User: The target is the C-terminal domain of Drosophila SGF29: GNYVAKVGDNVAALAKGIDEEENWILAEVVQFLHRQNKYDVIDIDEEQKDRHVLSKRKVIPLPLMRANPETDGHALFPKDTVVMALYPQTTCFYKAIVHRLPQTATEDYEVLFEDSSYTNGYAEPLPVAQRYVIAYRPTKKG

The starting minibinder is: ETAEEKVERILREHFTPEQYERIMSRMSERLFERLVSLAGNPPHSLKPIESYIRYRASIILARQ

Co-folded model of the target and the binder:
């Protein structure tokens, strides 16, 4: 949307390693560089706190508030929508499909992560908090 | 295959031998142990974990 991430906000950021493989990572906004019209973000990983200077289209602000399905249903991704979701125990976002919407404001989504090792191409459902389910963006794979 | 061997195989299959040696010589023990733990106890899916392992290793190569 039109939201501009502020200093200290968590975002999904499109980072690229030396192998040209693109990865959407969980990061924190350090500053906005007005002259360059870019975000300066830092990886939230405890071991690799690398900085990335990225154009706005490579930065997706994370939701600040949880949606109540009964009052804010339009803010939730529908079942079967292709999304990016934070993979459990990592700090990276991967392609998934919404399997089940939260039934209350505090409930997680259940998503199916894409995995070619499964017959139908998707793994079994995993819970992911609402703020860590974002609009799908294709990535360049190495 | 142990979890450690799985991490090593994933990296060997993706990076050149020279890159692999640089990754392994520079990777902290804490990061390596975290990747091994993840590979040995996957929630339900291995492909995102493989991508994650490759990404964390690739960052090591990007540093000078």

Where do they meet?

Expert: Binder helix 4 and the preceding loop cover target Y87 and Y94 and reach acidic D43, D45 and D115, while helix 3 lies beside target E47. All structures and effects on binding here are computational predictions, not measurements. Each mutant is compared with the template, the best design so far.

User: What does Y52H do in helix 4?

Expert: It is predicted to bind worse. Histidine keeps tyrosine's contacts with target T90, C92 and Y94, so the cause is unclear, though a smaller, more polar ring may suit this patch less.

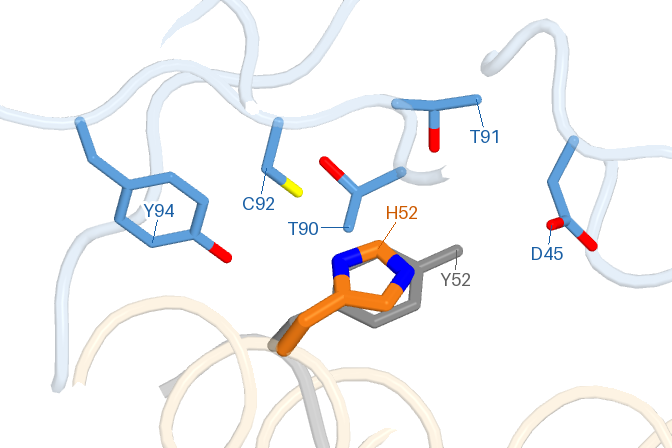
Y52H (old side chain gray, new orange) with target T90, C92 and Y94 (blue). Only one of the repeated predictions is pictured each time, with dashes for its possible hydrogen bonds; some don't hold up in repeat predictions, and the text doesn't count them.

User: And L46K, in the same helix?

Expert: Predicted binding is unchanged. Either residue bonds to target D115 through the backbone, which probably makes the side chain secondary.

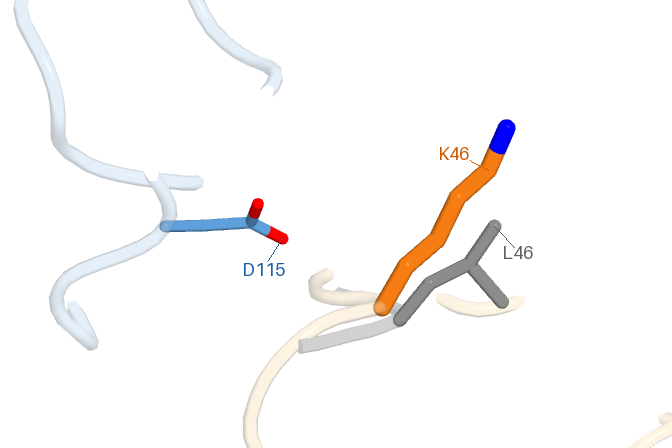
L46K beside target D115.

User: What about R34K in helix 3?

Expert: It is predicted to be tolerated. Lysine preserves the positive charge and the salt bridge to target D45.

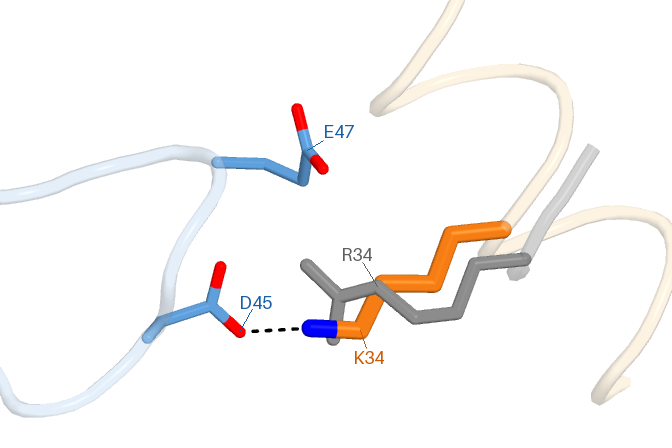
R34K with target D45 and E47.

User: A62K, late in helix 4?

Expert: A slight predicted gain makes this the template. Alanine only grazes target I18, whereas lysine lies along G17 and I18 and hydrogen-bonds to the K16 backbone. Its reach probably helps.

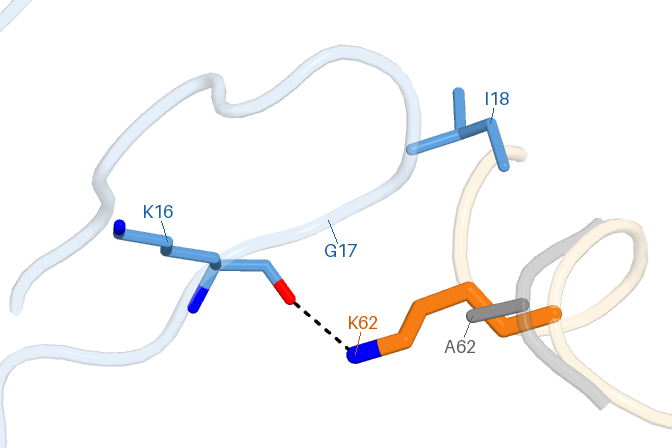
A62K with target K16, G17 and I18.

User: How does H44W fare in the loop?

Expert: The modelled interface holds level. A backbone hydrogen bond to target Y118 and contact with E124 give way to packing against Y87 and P88, perhaps an even trade.

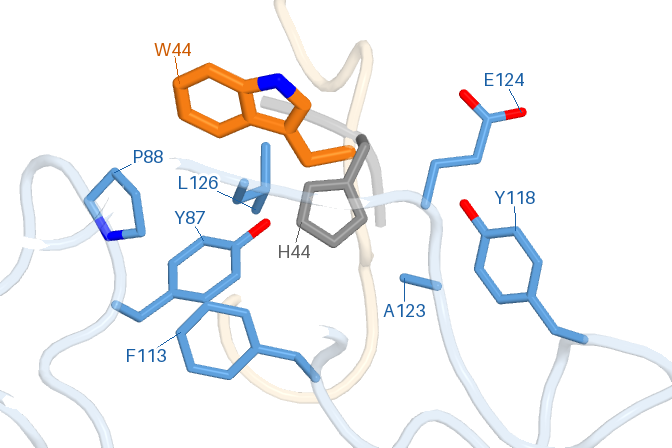
H44W among target Y87, P88, Y118 and E124.

User: And next door, S45W?

Expert: Predicted binding is weaker. Serine hydrogen-bonds to target D115 and, through the backbone, Y87. Tryptophan swaps these for a backbone bond to target S117, suggesting that a small polar residue fits better.

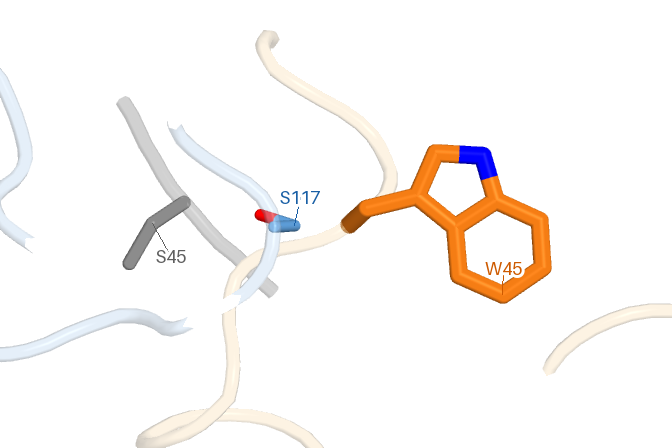
S45W near target S117, with the old binder overlaid on the new pose.

User: I59H, in helix 4?

Expert: It is predicted to be neutral. Histidine retains contact with target Q48 and adds a hydrogen bond to D50, without evident benefit.

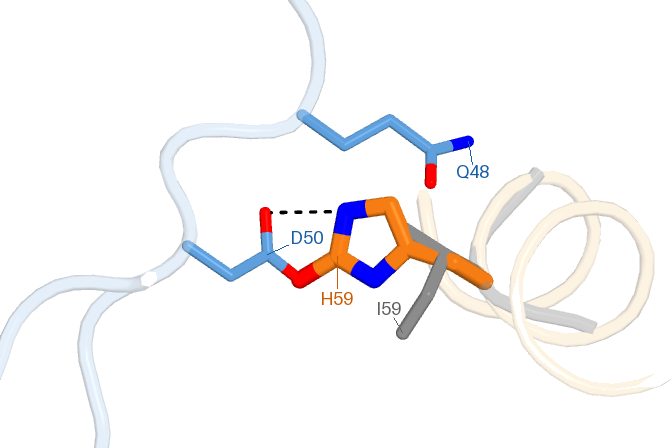
I59H with target Q48 and D50.

User: What if H44S, S45F and I49F are combined where the loop meets helix 4?

Expert: The modelled interface deteriorates. Binder S44 keeps the backbone bond to target Y118, and F49 still touches target Y87. Binder F45 spreads over target F113, Y118 and L126 but loses serine's hydrogen bond to D115. That echoes S45W, though no change is isolated here.

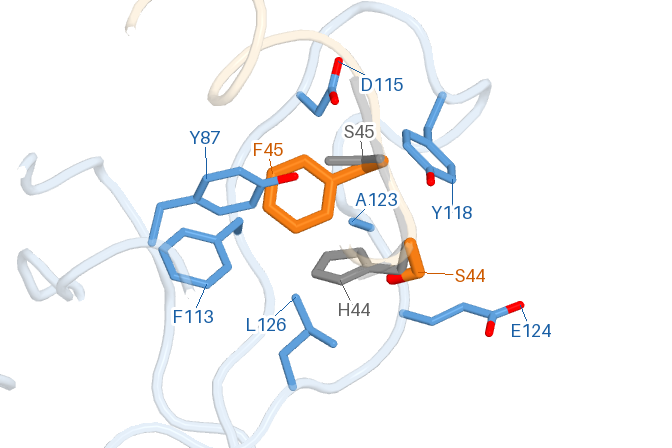
S45F and H44S with target Y87, F113, D115 and Y118.

User: S28H, in the loop before helix 3?

Expert: Predicted binding stays much the same. Histidine rests against target E47 where serine hydrogen-bonds to it, so that bond seems replaceable.

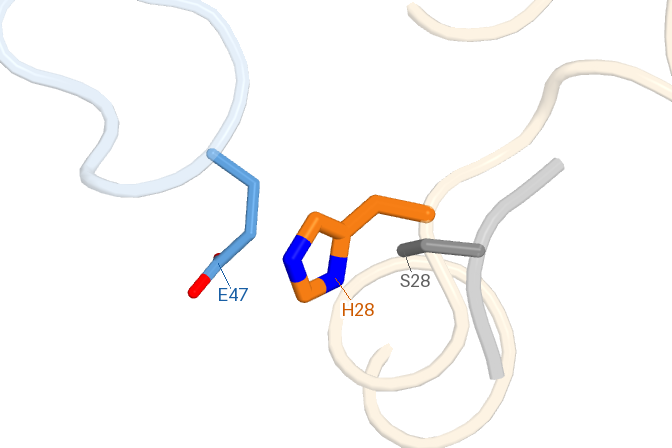
S28H beside target E47.

User: How about K47Q, Y52I and Y55I along helix 4?

Expert: They are predicted to be tolerated, although the pose shifts. Binder Q47 trades contact with target D115 for a bond to the S116 backbone. Binder I52 still covers target T90 and C92, while I55 keeps target N23 but loses A15 and I25. Neither tyrosine appears essential.

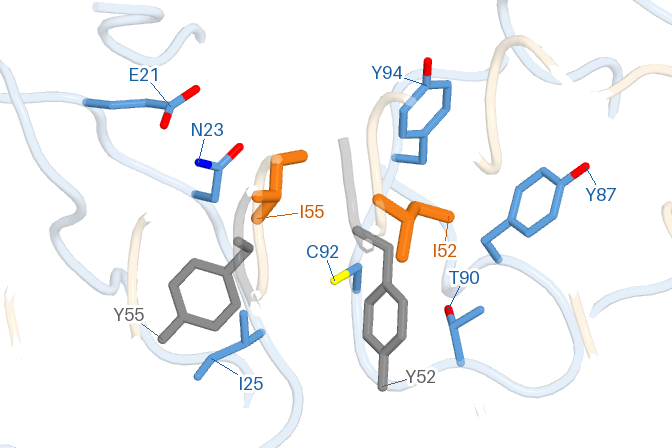
Y55I and Y52I with target N23, I25, T90 and C92.

User: And I49Q, R56E and K62W, also in helix 4?

Expert: This is a large predicted loss, and the mutant cannot be placed reliably. In the template, I49 touches target Y87, K62 bonds to target K16, and R56 forms salt bridges with target D43 and D45. Repulsion between glutamate and those aspartates is plausible, but the other changes may contribute.

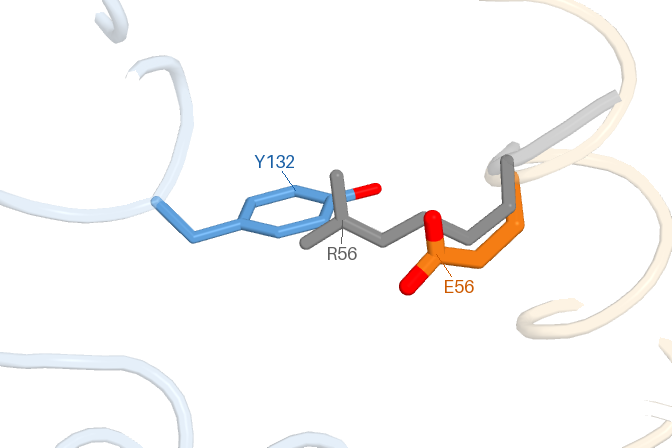
R56E and target Y132, with the old binder overlaid on the new pose.

User: N41Y, in the loop after helix 3?

Expert: There is no predicted gain or loss. Tyrosine leans on target Q89, which asparagine only brushes, but binder H44 loses its hold on target Y118 and L126.

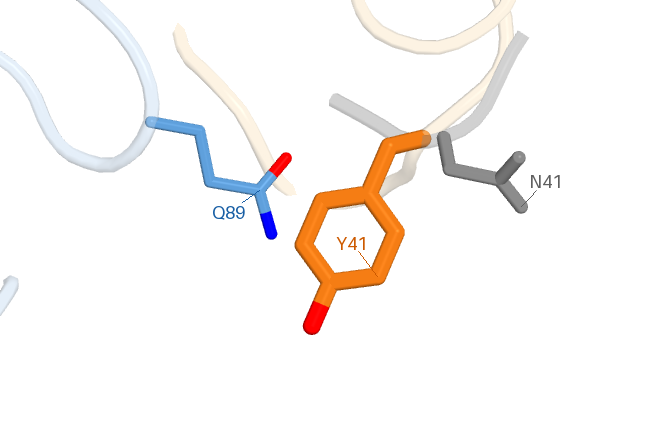
N41Y beside target Q89.

User: What of S37E in helix 3, P43K in the loop and I53V in helix 4?

Expert: This mutant is predicted to bind better and becomes the template. Contacts do not readily explain it: E37 just reaches target Q89, K43 loosens proline's packing against target Y87, P88 and L126, and position 53 has no lasting contact either way. Nearby contacts rearrange, and no single change can take credit.

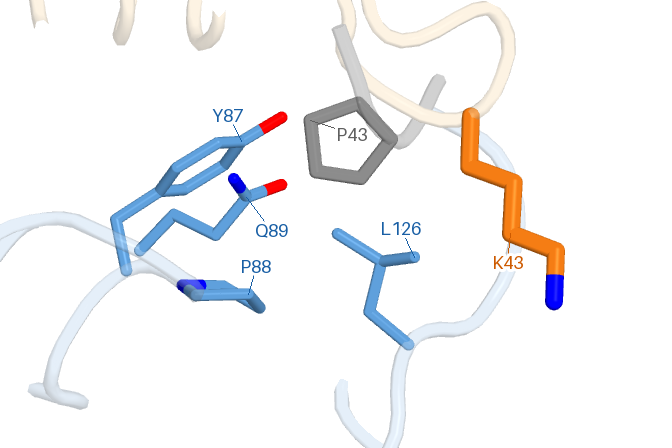
P43K with target Y87, P88, Q89 and L126.

User: L38T in helix 3, with R56K and I60H in helix 4?

Expert: Predicted binding is similar. Binder T38 replaces packing against target Q89 and T90 with a bond to the Q89 backbone, and H60 gains a hydrogen bond to target Q48. Binder K56 loses arginine's bond to target T91 but keeps the salt bridges, suggesting that charge matters most.

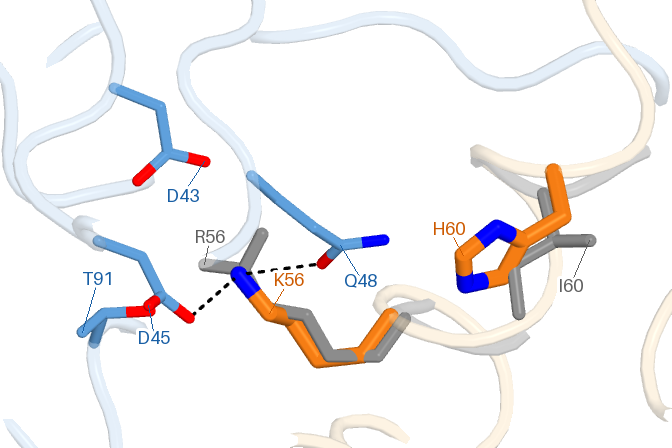
R56K and I60H with target D43, D45, Q48 and T91.

User: T2S near the N-terminus, plus K47D and S51N in helix 4?

Expert: Together they are predicted to be slightly damaging. Position 2 stays off the interface, N51 adds hydrogen bonds to target E21 and Y94, and D47 bonds to target S116. However, D47 puts a negative charge beside target D115, which may outweigh those additions.

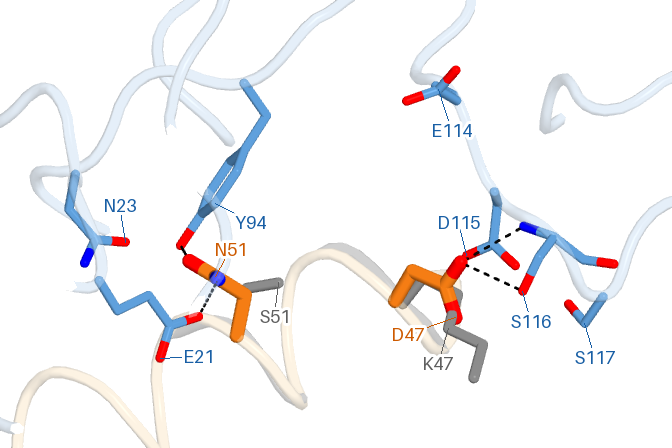
K47D and S51N with target E21, Y94, D115 and S116.

User: And P48F, early in helix 4?

Expert: The modelled interface improves slightly, and the change is kept. Phenylalanine retains proline's contacts with target Y87, Y94 and D115 and also reaches F113. Filling this aromatic cluster may offset the backbone bonds that binder L46 and K47 lose to target D115.

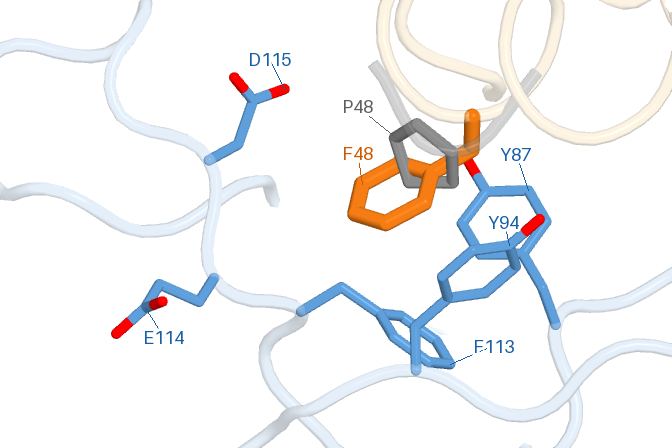
P48F among target Y87, Y94, F113 and D115.

User: Which design is best overall?

Expert: The one carrying S37E, P43K, P48F, I53V and A62K, which is predicted to bind far better than the start: ETAEEKVERILREHFTPEQYERIMSRMSERLFERLVELAGNPKHSLKFIESYVRYRASIILKRQ

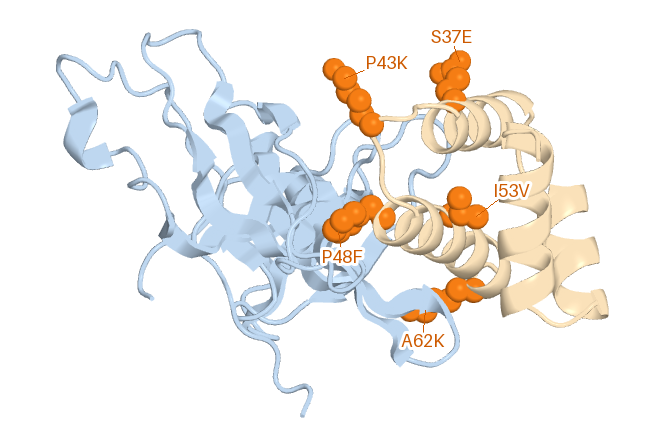
The final complex, with the target pale blue, the binder pale orange and changed side chains as orange spheres.

User: So what does this target want from a binder?

Expert: The predictions favor an interface carried by helix 4: phenylalanine at 48 against target Y87, Y94 and F113, tyrosine or perhaps isoleucine at 52 over target T90 and C92, and lysine at 62 reaching the target K16 backbone. They favor arginine or lysine at 34 and 56, facing the acidic patch around target D45, and a small hydrogen-bonding serine at 45 beside target D115. S37E, P43K and I53V are supported only as a set.

They disfavor bulky aromatics at binder position 45 and histidine at 52. Acidic residues at 47 and 56 also look best avoided, though that evidence comes from combined changes. Extra contacts alone, as at 41 or 59, need not strengthen predicted binding.